# Nanobody design against a thiamine-binding protein domain

The target is a thiamine-binding protein domain-containing protein from Negativicutes.

Target sequence: MNTLIALCIAPCGTGDEYAADVAEIVDIIRRSGLKSRTNSMFTEIEGEWDEVMSVVKKATFHFAERGIRTEVIMKADIRPGHTNMMTRKVAAVEDILKK

Starting nanobody, numbered sequentially along its chain: QVQLQESGGGLVMTGGSLRLSCAVSGRTDSIESMAWFRQAPGKEREFVSGMILFIGRTYSADSVKDRFTISRDKTKNTVYLQMNSLKPEDTAVYYCAAAKEYEGSLLTSPGFYDYWGQGTQVTVSS

The predicted pose of the binder on its target:
């Protein structure tokens, strides 16, 4: 079933410099070929539930398998029968605001 | 350090089916992507179907996407190509390929793959 998530994966105890750690996670996600978009707070991923969760697992274990305590925040939005929600959700709101 | 062995090719009538197998041996834990390519006489090797293994997501060329299905049996370290509704145009040597990396945008590129099998002939007669 099509699933849109917003994902934040953070390694614990690595100090103030997160950009390199974030880049590693975003690279894992982007190379998967699933539709994704990174903003200032989250990386969004859209695809089939099992595919999305496989990418989340690989990204999470990237730090955890190196012995690093890892925190994951994820929000999922599942609208049965719909796809391309990453784009359509924003477009729907913008269309309402234009009226 | 990875060896790929194709099997299952042969002669089949138009409209028939075949299942190709690719047995993977050696350092199989290093493989992240697999694909099938084919090459007809006088033509360049072309992408048929591929997979990023940890995701299980599959990709197929438009010419075969309704007829061919790539799949994997993780317990046997084997990747399959189920070919249905075969046409004479599907006649080719079919190659199994594997890569140590995954990159969704490069799955169709022969240059992306690190390891290749020897190929198996598929012949579709009228």
């Amino acid at each position: 079933m099509n699933t849109l998530i917003a994902l934040c994966i953070a390694p614990c105890g690595t100090g103030d410099e997160y950009a390199a750690d974030v880049a590693e996670i975003v690279d894992i996600i982007r190379r998967s070929g699933l539709k994704s978009r990174t903003n200032s707070m989250f990386t969004e991923i859209e695809g089939e539930w099992d595919e999305v969760m496989s990418v989340v697992k690989k990204a999470t274990f990237h730090f955890a398998e190196r012995g690093i305590r890892t925190e994951v925040i994820m929000k999922a939005d599942i609208r049965p029968g719909h796809t391309n929600m990453m784009t359509r959700k924003v477009a729907a709101v913008e269309d309402i605001l234009k009226k | 350090q990875v060896q790929l062995q194709e099997s299952g090719g042969g002669l089949v009538m138009t409209g028939g089916s075949l299942r190709l197998s690719c047995a993977v041996s050696g350092r199989t834990d290093s493989i992240e992507s697999m694909a099938w390519f084919r090459q007809a006489p006088g033509k360049e090797r072309e992408f048929v179907s591929g997979m990023i293994l940890f995701i299980g997501r599959t990709y197929s060329a438009d010419s075969v996407k309704d007829r061919f299905t790539i799949s994997r049996d993780k317990t046997k370290n084997t990747v399959y190509l189920q070919m249905n509704s075969l046409k004479p145009e599907d006649t080719a040597v079919y190659y199994c390929a594997a890569a140590k990396e995954y990159e969704g945008s490069l799955l169709t590129s022969p240059g992306f793959y690190d390891y290749w099998g020897q190929g198996t002939q598929v012949t579709v007669s009228s």

All structures and binding effects here come from computation, not from experiment.

## Round 1: Y102->W

With Y102->W in the nanobody's CDR3, predicted binding is much weaker. The original tyrosine lies against target R31, S32 and K58, hydrogen bonds to the backbone of target I28, and uses its own backbone to bond with R31. The variant cannot be placed reliably on the target, perhaps because tryptophan is too bulky for this site.

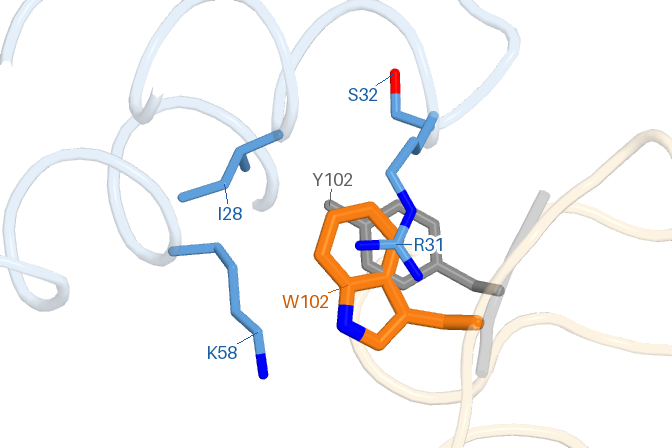
Y102->W beside target I28, R31, S32 and K58, with the old side chain gray, the new one orange and target residues blue. In every panel, a dashed line is a polar contact in that particular model; some don't hold up in repeat predictions, and the text doesn't count them.

## Round 2: Y59->N/E103->G

The pair Y59->N/E103->G is predicted to be very damaging. Binder Y59, in CDR2, only grazes target S32 and G33, while E103, in CDR3, rests against target R31. Glycine removes that side chain and may loosen the loop, but with no dependable model of the complex, either replacement could be responsible.

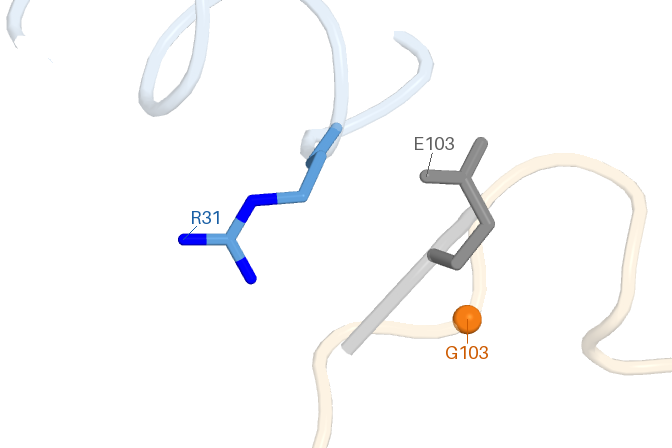
E103->G near target R31, overlaid on the earlier pose.

## Round 3: R57->N

Predicted binding becomes far weaker with R57->N alone. This CDR2 arginine touches target L34 and E51 and forms a salt bridge with E51. Asparagine is shorter and neutral, so losing that charge pairing is a likely reason the variant finds no settled position.

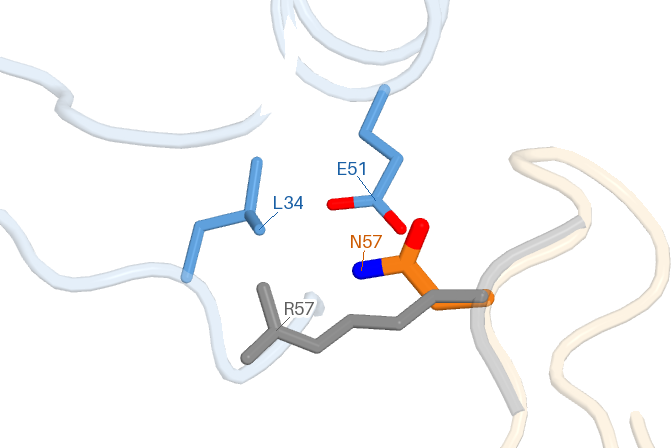
R57->N near target L34 and E51, overlaid on the earlier pose.

## Round 4: E32->R/Y102->F

E32->R/Y102->F is expected to be strongly damaging. Binder E32, in CDR1, forms a salt bridge with target K58, and arginine would turn attraction into repulsion. Phenylalanine keeps the ring at binder position 102 but lacks the hydroxyl. The charge reversal is the more obvious suspect, although the two are not separated and the variant's placement is uncertain.

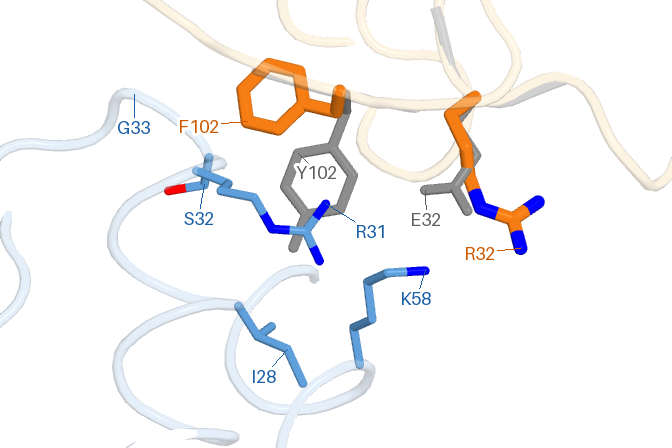
E32->R/Y102->F near target I28, R31, S32 and K58, overlaid on the earlier pose.

## Round 5: E103->D

With E103->D, predicted binding is stronger. Both acids lie against target R31, so this contact does not explain the gain. Aspartate keeps the negative charge on a shorter, less flexible side chain, which may sit better beside the arginine. D103 is carried forward in the best design so far.

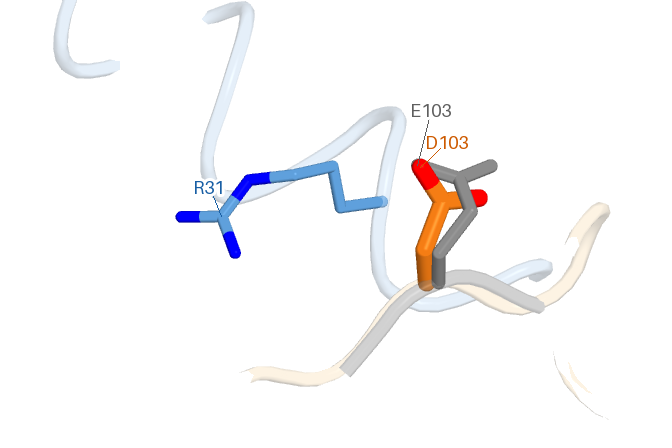
E103->D beside target R31.

## Round 6: I55->K/Y102->V

Combining I55->K/Y102->V makes predicted binding much weaker. Binder I55, in CDR2, nestles against target S32, E51 and V55, and Y102 now leans on target I28 as well as R31, S32 and K58. The variant has no trustworthy binding geometry. Lysine may be too long and polar for the first site, or valine too small to fill the second.

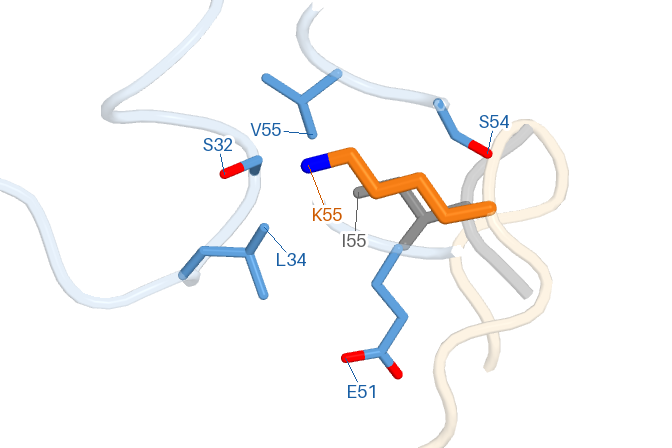
I55->K near target S32, E51 and V55, overlaid on the earlier pose.

## Round 7: F54->R/R57->G

F54->R/R57->G is predicted to be severely damaging. The ring of binder F54, in CDR2, covers S54, V55 and K58 on a target helix, where arginine would bring a positive charge close to the lysine. Glycine also cannot make the salt bridge from binder R57 to target E51. Either change could explain why no clear complex emerges.

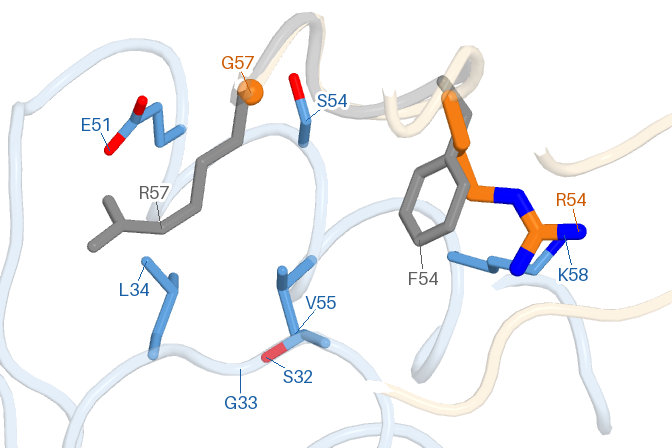
F54->R/R57->G near target E51, S54, V55 and K58, overlaid on the earlier pose.

## Round 8: E32->D/D103->N

For E32->D/D103->N, predicted binding is weaker. Binder D32 makes no lasting contact with the target, apparently being too short to bridge to K58. Neutral N103 only brushes target R31, and binder F54 loses its contact with target V55. The result suggests that the reach and charge of these acids matter, without showing which matters more.

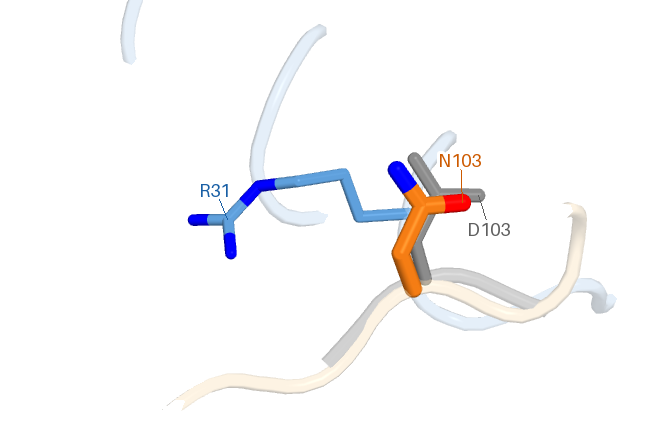
D103->N beside target R31.

## Round 9: G56->S/G104->Y

G56->S/G104->Y is predicted to be tolerated, leaving binding about the same. Binder position 56, in CDR2, has no consistent target contact as either residue. In CDR3, Y104 keeps glycine's backbone-to-backbone hydrogen bond with target R31 and adds contact with G33 in the adjoining loop. Binder I55, however, slips away from target E51 and V55, which may offset that addition. Neither replacement is kept.

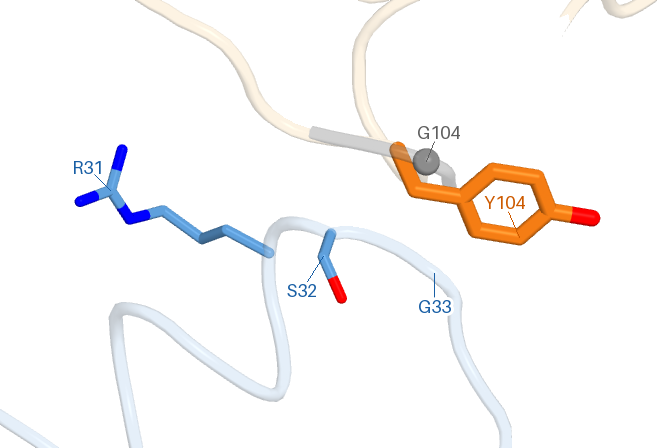
G104->Y beside target R31, S32 and G33.

## Round 10: R57->N/Y102->D

Predicted binding is far weaker with R57->N/Y102->D, and the nanobody's position becomes uncertain. Asparagine again gives up the salt bridge to target E51, while aspartate puts a small acid where a ring lay against target I28 and its neighbors. R57->N was already very damaging alone, so this round says little about D102.

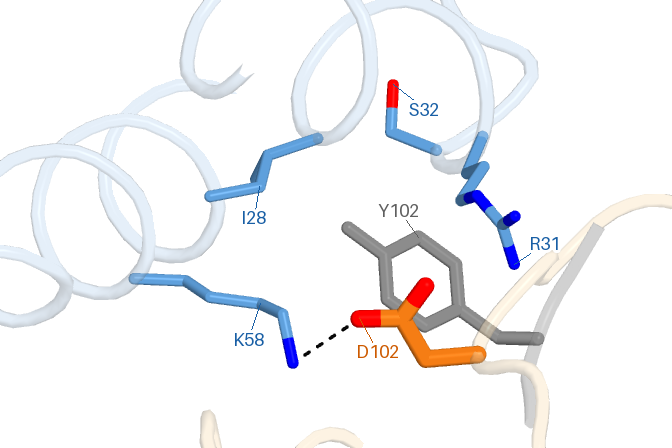
Y102->D near target I28, R31, S32 and K58.

## Round 11: Y59->T/Y102->D

Y59->T/Y102->D is predicted to do substantial damage. In the best design so far, binder Y59 hydrogen bonds to the backbone of target S32, which threonine is probably too short to reach. Aspartate again removes the ring at binder position 102. No reliable complex results even with binder R57 intact, suggesting that at least one of these tyrosine sites needs a larger residue.

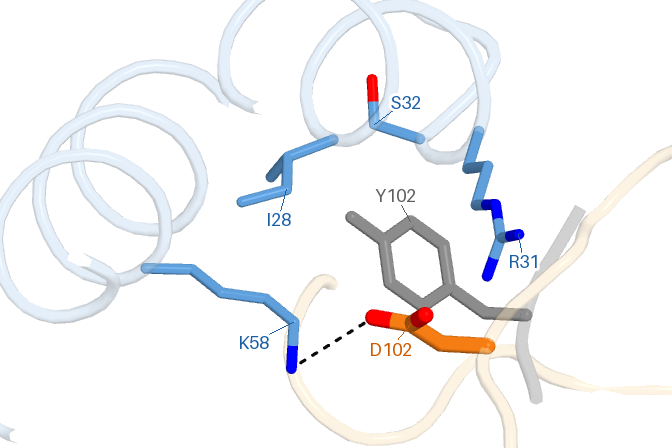
Y102->D near target I28, R31, S32 and K58.

## Round 12: I52->V/F54->L

With I52->V/F54->L in CDR2, predicted binding is much weaker. Binder I52 touches target S32, and binder F54 spans target S54, V55 and K58. Both replacements stay hydrophobic but are smaller, and the variant fails to settle on the target. Size and shape therefore seem to matter at one or both positions.

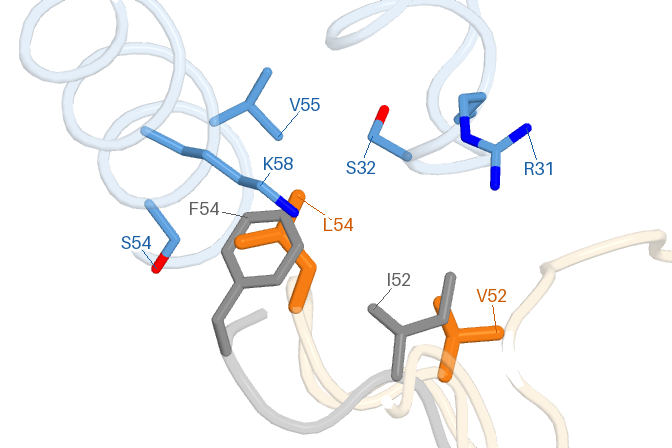
I52->V/F54->L near target S32, S54, V55 and K58.

## Round 13: F54->Y/Y102->R

The pair F54->Y/Y102->R is expected to be highly damaging. Tyrosine adds a polar hydroxyl to the ring beside target V55, while arginine puts a positive charge between target R31 and K58. Repulsion is a plausible cause, but the modelled placement is too uncertain to confirm it or to excuse the hydroxyl.

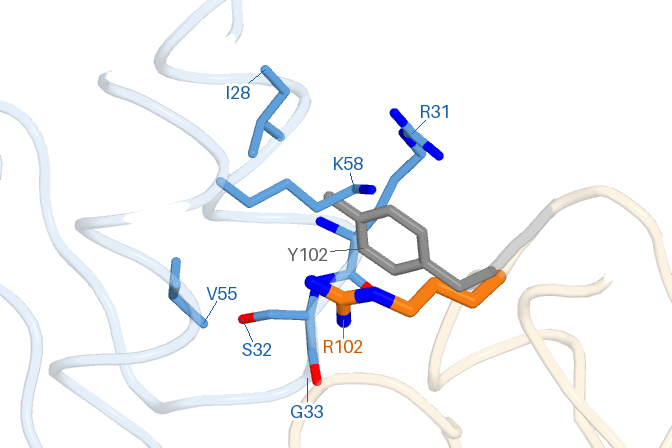
Y102->R near target I28, R31, S32 and K58, overlaid on the earlier pose.

## Round 14: I55->V/Y102->F

I55->V/Y102->F is predicted to be advantageous. Binder V55 still touches target S32 and E51, though no longer target V55. Binder F102 gives up the hydrogen bond to target I28 but stays against I28, R31, S32 and K58 and keeps its backbone bond to R31.

The contacts alone do not explain the gain, and neither replacement can take sole credit. The hydroxyl appears dispensable here, which points further toward E32->R as the problem in round 4. Both replacements join D103 in the best design so far.

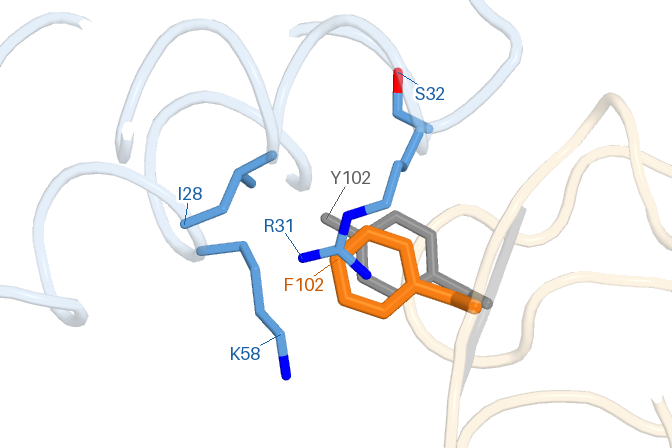
Y102->F beside target I28, R31, S32 and K58.

## Round 15: V55->I/D103->Y

Predicted binding turns far weaker with V55->I/D103->Y, and no convincing complex is found. Binder position 55, next to target S32 and E51, returns to an isoleucine that earlier designs accommodated. That makes the swap of a small acid for a bulky neutral ring beside target R31 the likelier cause.

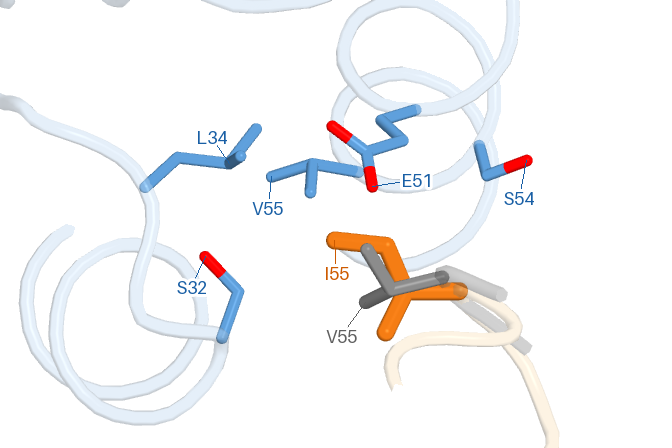
V55->I near target S32, E51 and V55.

## Round 16: F102->Y/L106->R

With F102->Y/L106->R, predicted binding is weaker. Binder Y102 regains its hydrogen bond to the backbone of target I28 and keeps its contacts with R31, S32 and K58, but no longer leans on I28. Binder position 106, in CDR3, makes no sustained target contact before or after. The result fits a preference for phenylalanine, though an indirect effect of R106 remains possible.

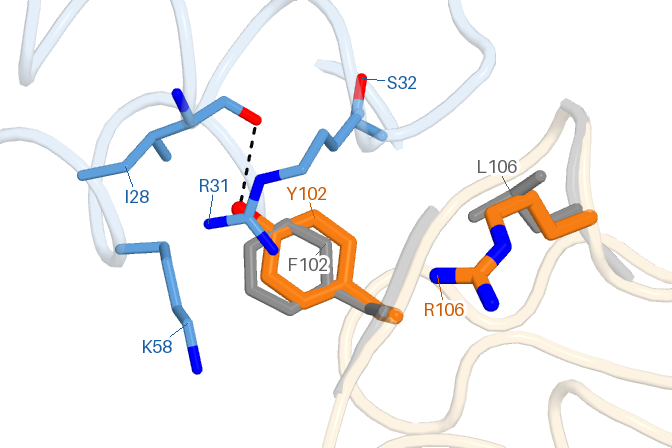
F102->Y/L106->R, with target I28, R31, S32 and K58.

## Round 17: I52->L/D103->R

I52->L/D103->R is predicted to be very damaging. Leucine changes the branching of the side chain that meets target S32, and arginine reverses the charge next to target R31. Either poor fit or repulsion could account for the lack of a well-defined complex.

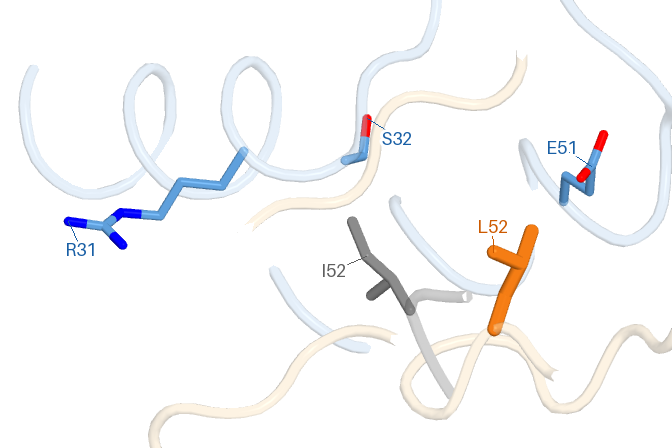
I52->L near target R31, S32 and E51.

## Round 18: F102->Y/D103->R

For F102->Y/D103->R, predicted binding is much weaker. Binder R103 still touches target R31, bringing like charges close together. Binder Y102 hydrogen bonds to the backbone of target I28, but its ring no longer rests on I28 and its backbone bond to R31 is gone. The drop exceeds that of round 16, which also restored tyrosine, so repulsion probably contributes.

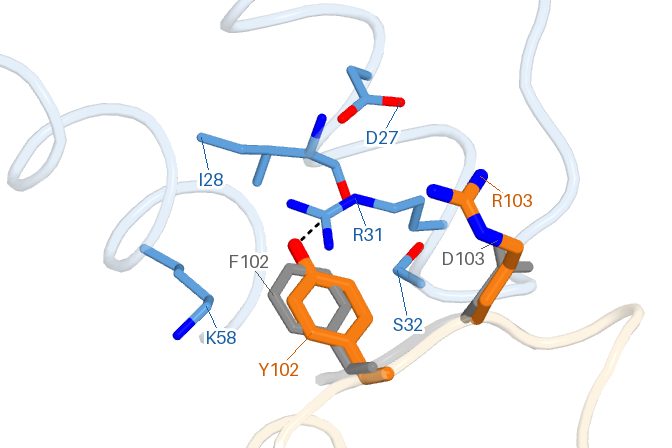
F102->Y/D103->R beside target D27, I28, R31, S32 and K58.

## Round 19: G104->I

The single replacement G104->I is predicted to be advantageous. Binder I104 preserves the backbone-to-backbone hydrogen bond with target R31 and adds contact with R31 and G33, although binder R57 stops touching target L34. Isoleucine probably covers surface that glycine left bare. Tyrosine also reached G33 in round 9, but without added contact to R31 and in a different background. I104 is carried forward.

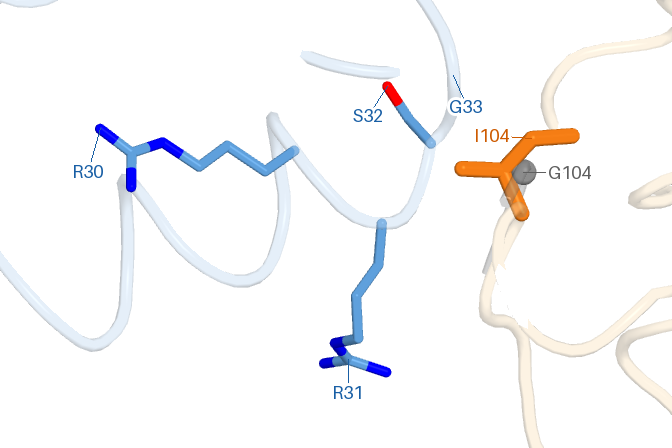
G104->I beside target R30, R31, S32 and G33.

## The resulting design

The best design overall carries I55->V/Y102->F/E103->D/G104->I. Its predicted binding is much stronger than that of the starting nanobody, and its interface is modelled with confidence.

Final sequence: QVQLQESGGGLVMTGGSLRLSCAVSGRTDSIESMAWFRQAPGKEREFVSGMILFVGRTYSADSVKDRFTISRDKTKNTVYLQMNSLKPEDTAVYYCAAAKEFDISLLTSPGFYDYWGQGTQVTVSS

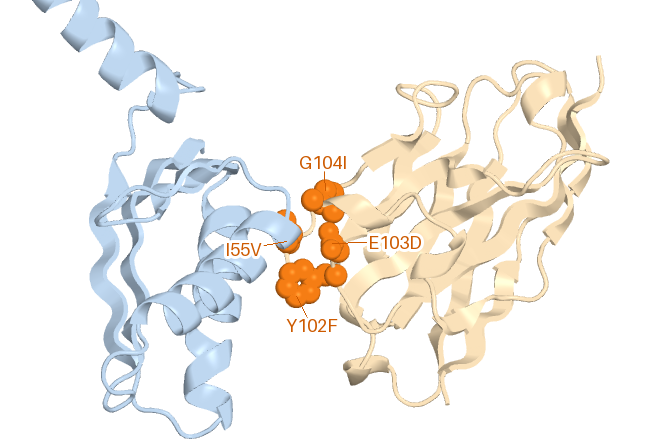
The whole final complex, with the target pale blue, the nanobody pale orange and side chains that differ from the start as orange spheres.

## What this target wants from a binder

The predictions favor a binder that covers two helical stretches of the target, I28 to S32 and E51 to K58, and complements their charges. Binder R57 pairs with target E51, binder E32 with target K58, and binder E101, never varied, with target R31. A long basic side chain at 57 and glutamates at 32 and 101 maintain these salt bridges.

Around target R31, they favor phenylalanine at binder position 102, a short acid at 103 and a branched hydrophobic residue at 104, with the backbones of 102 and 104 hydrogen bonding to that arginine. In CDR2, they favor keeping I52 against target S32, a small hydrophobic residue at 55 against target S32 and E51, and F54 over target S54, V55 and K58, with a backbone hydrogen bond to S54. Binder Y59 also seems worth keeping.

The predictions argue against tryptophan at binder position 102 and asparagine at 57, each tested alone. Evidence from paired replacements also discourages positive charges facing target R31 or K58, shortening binder E32, losing the acid at 103 or the ring at 102, and reshaping binder I52 or F54.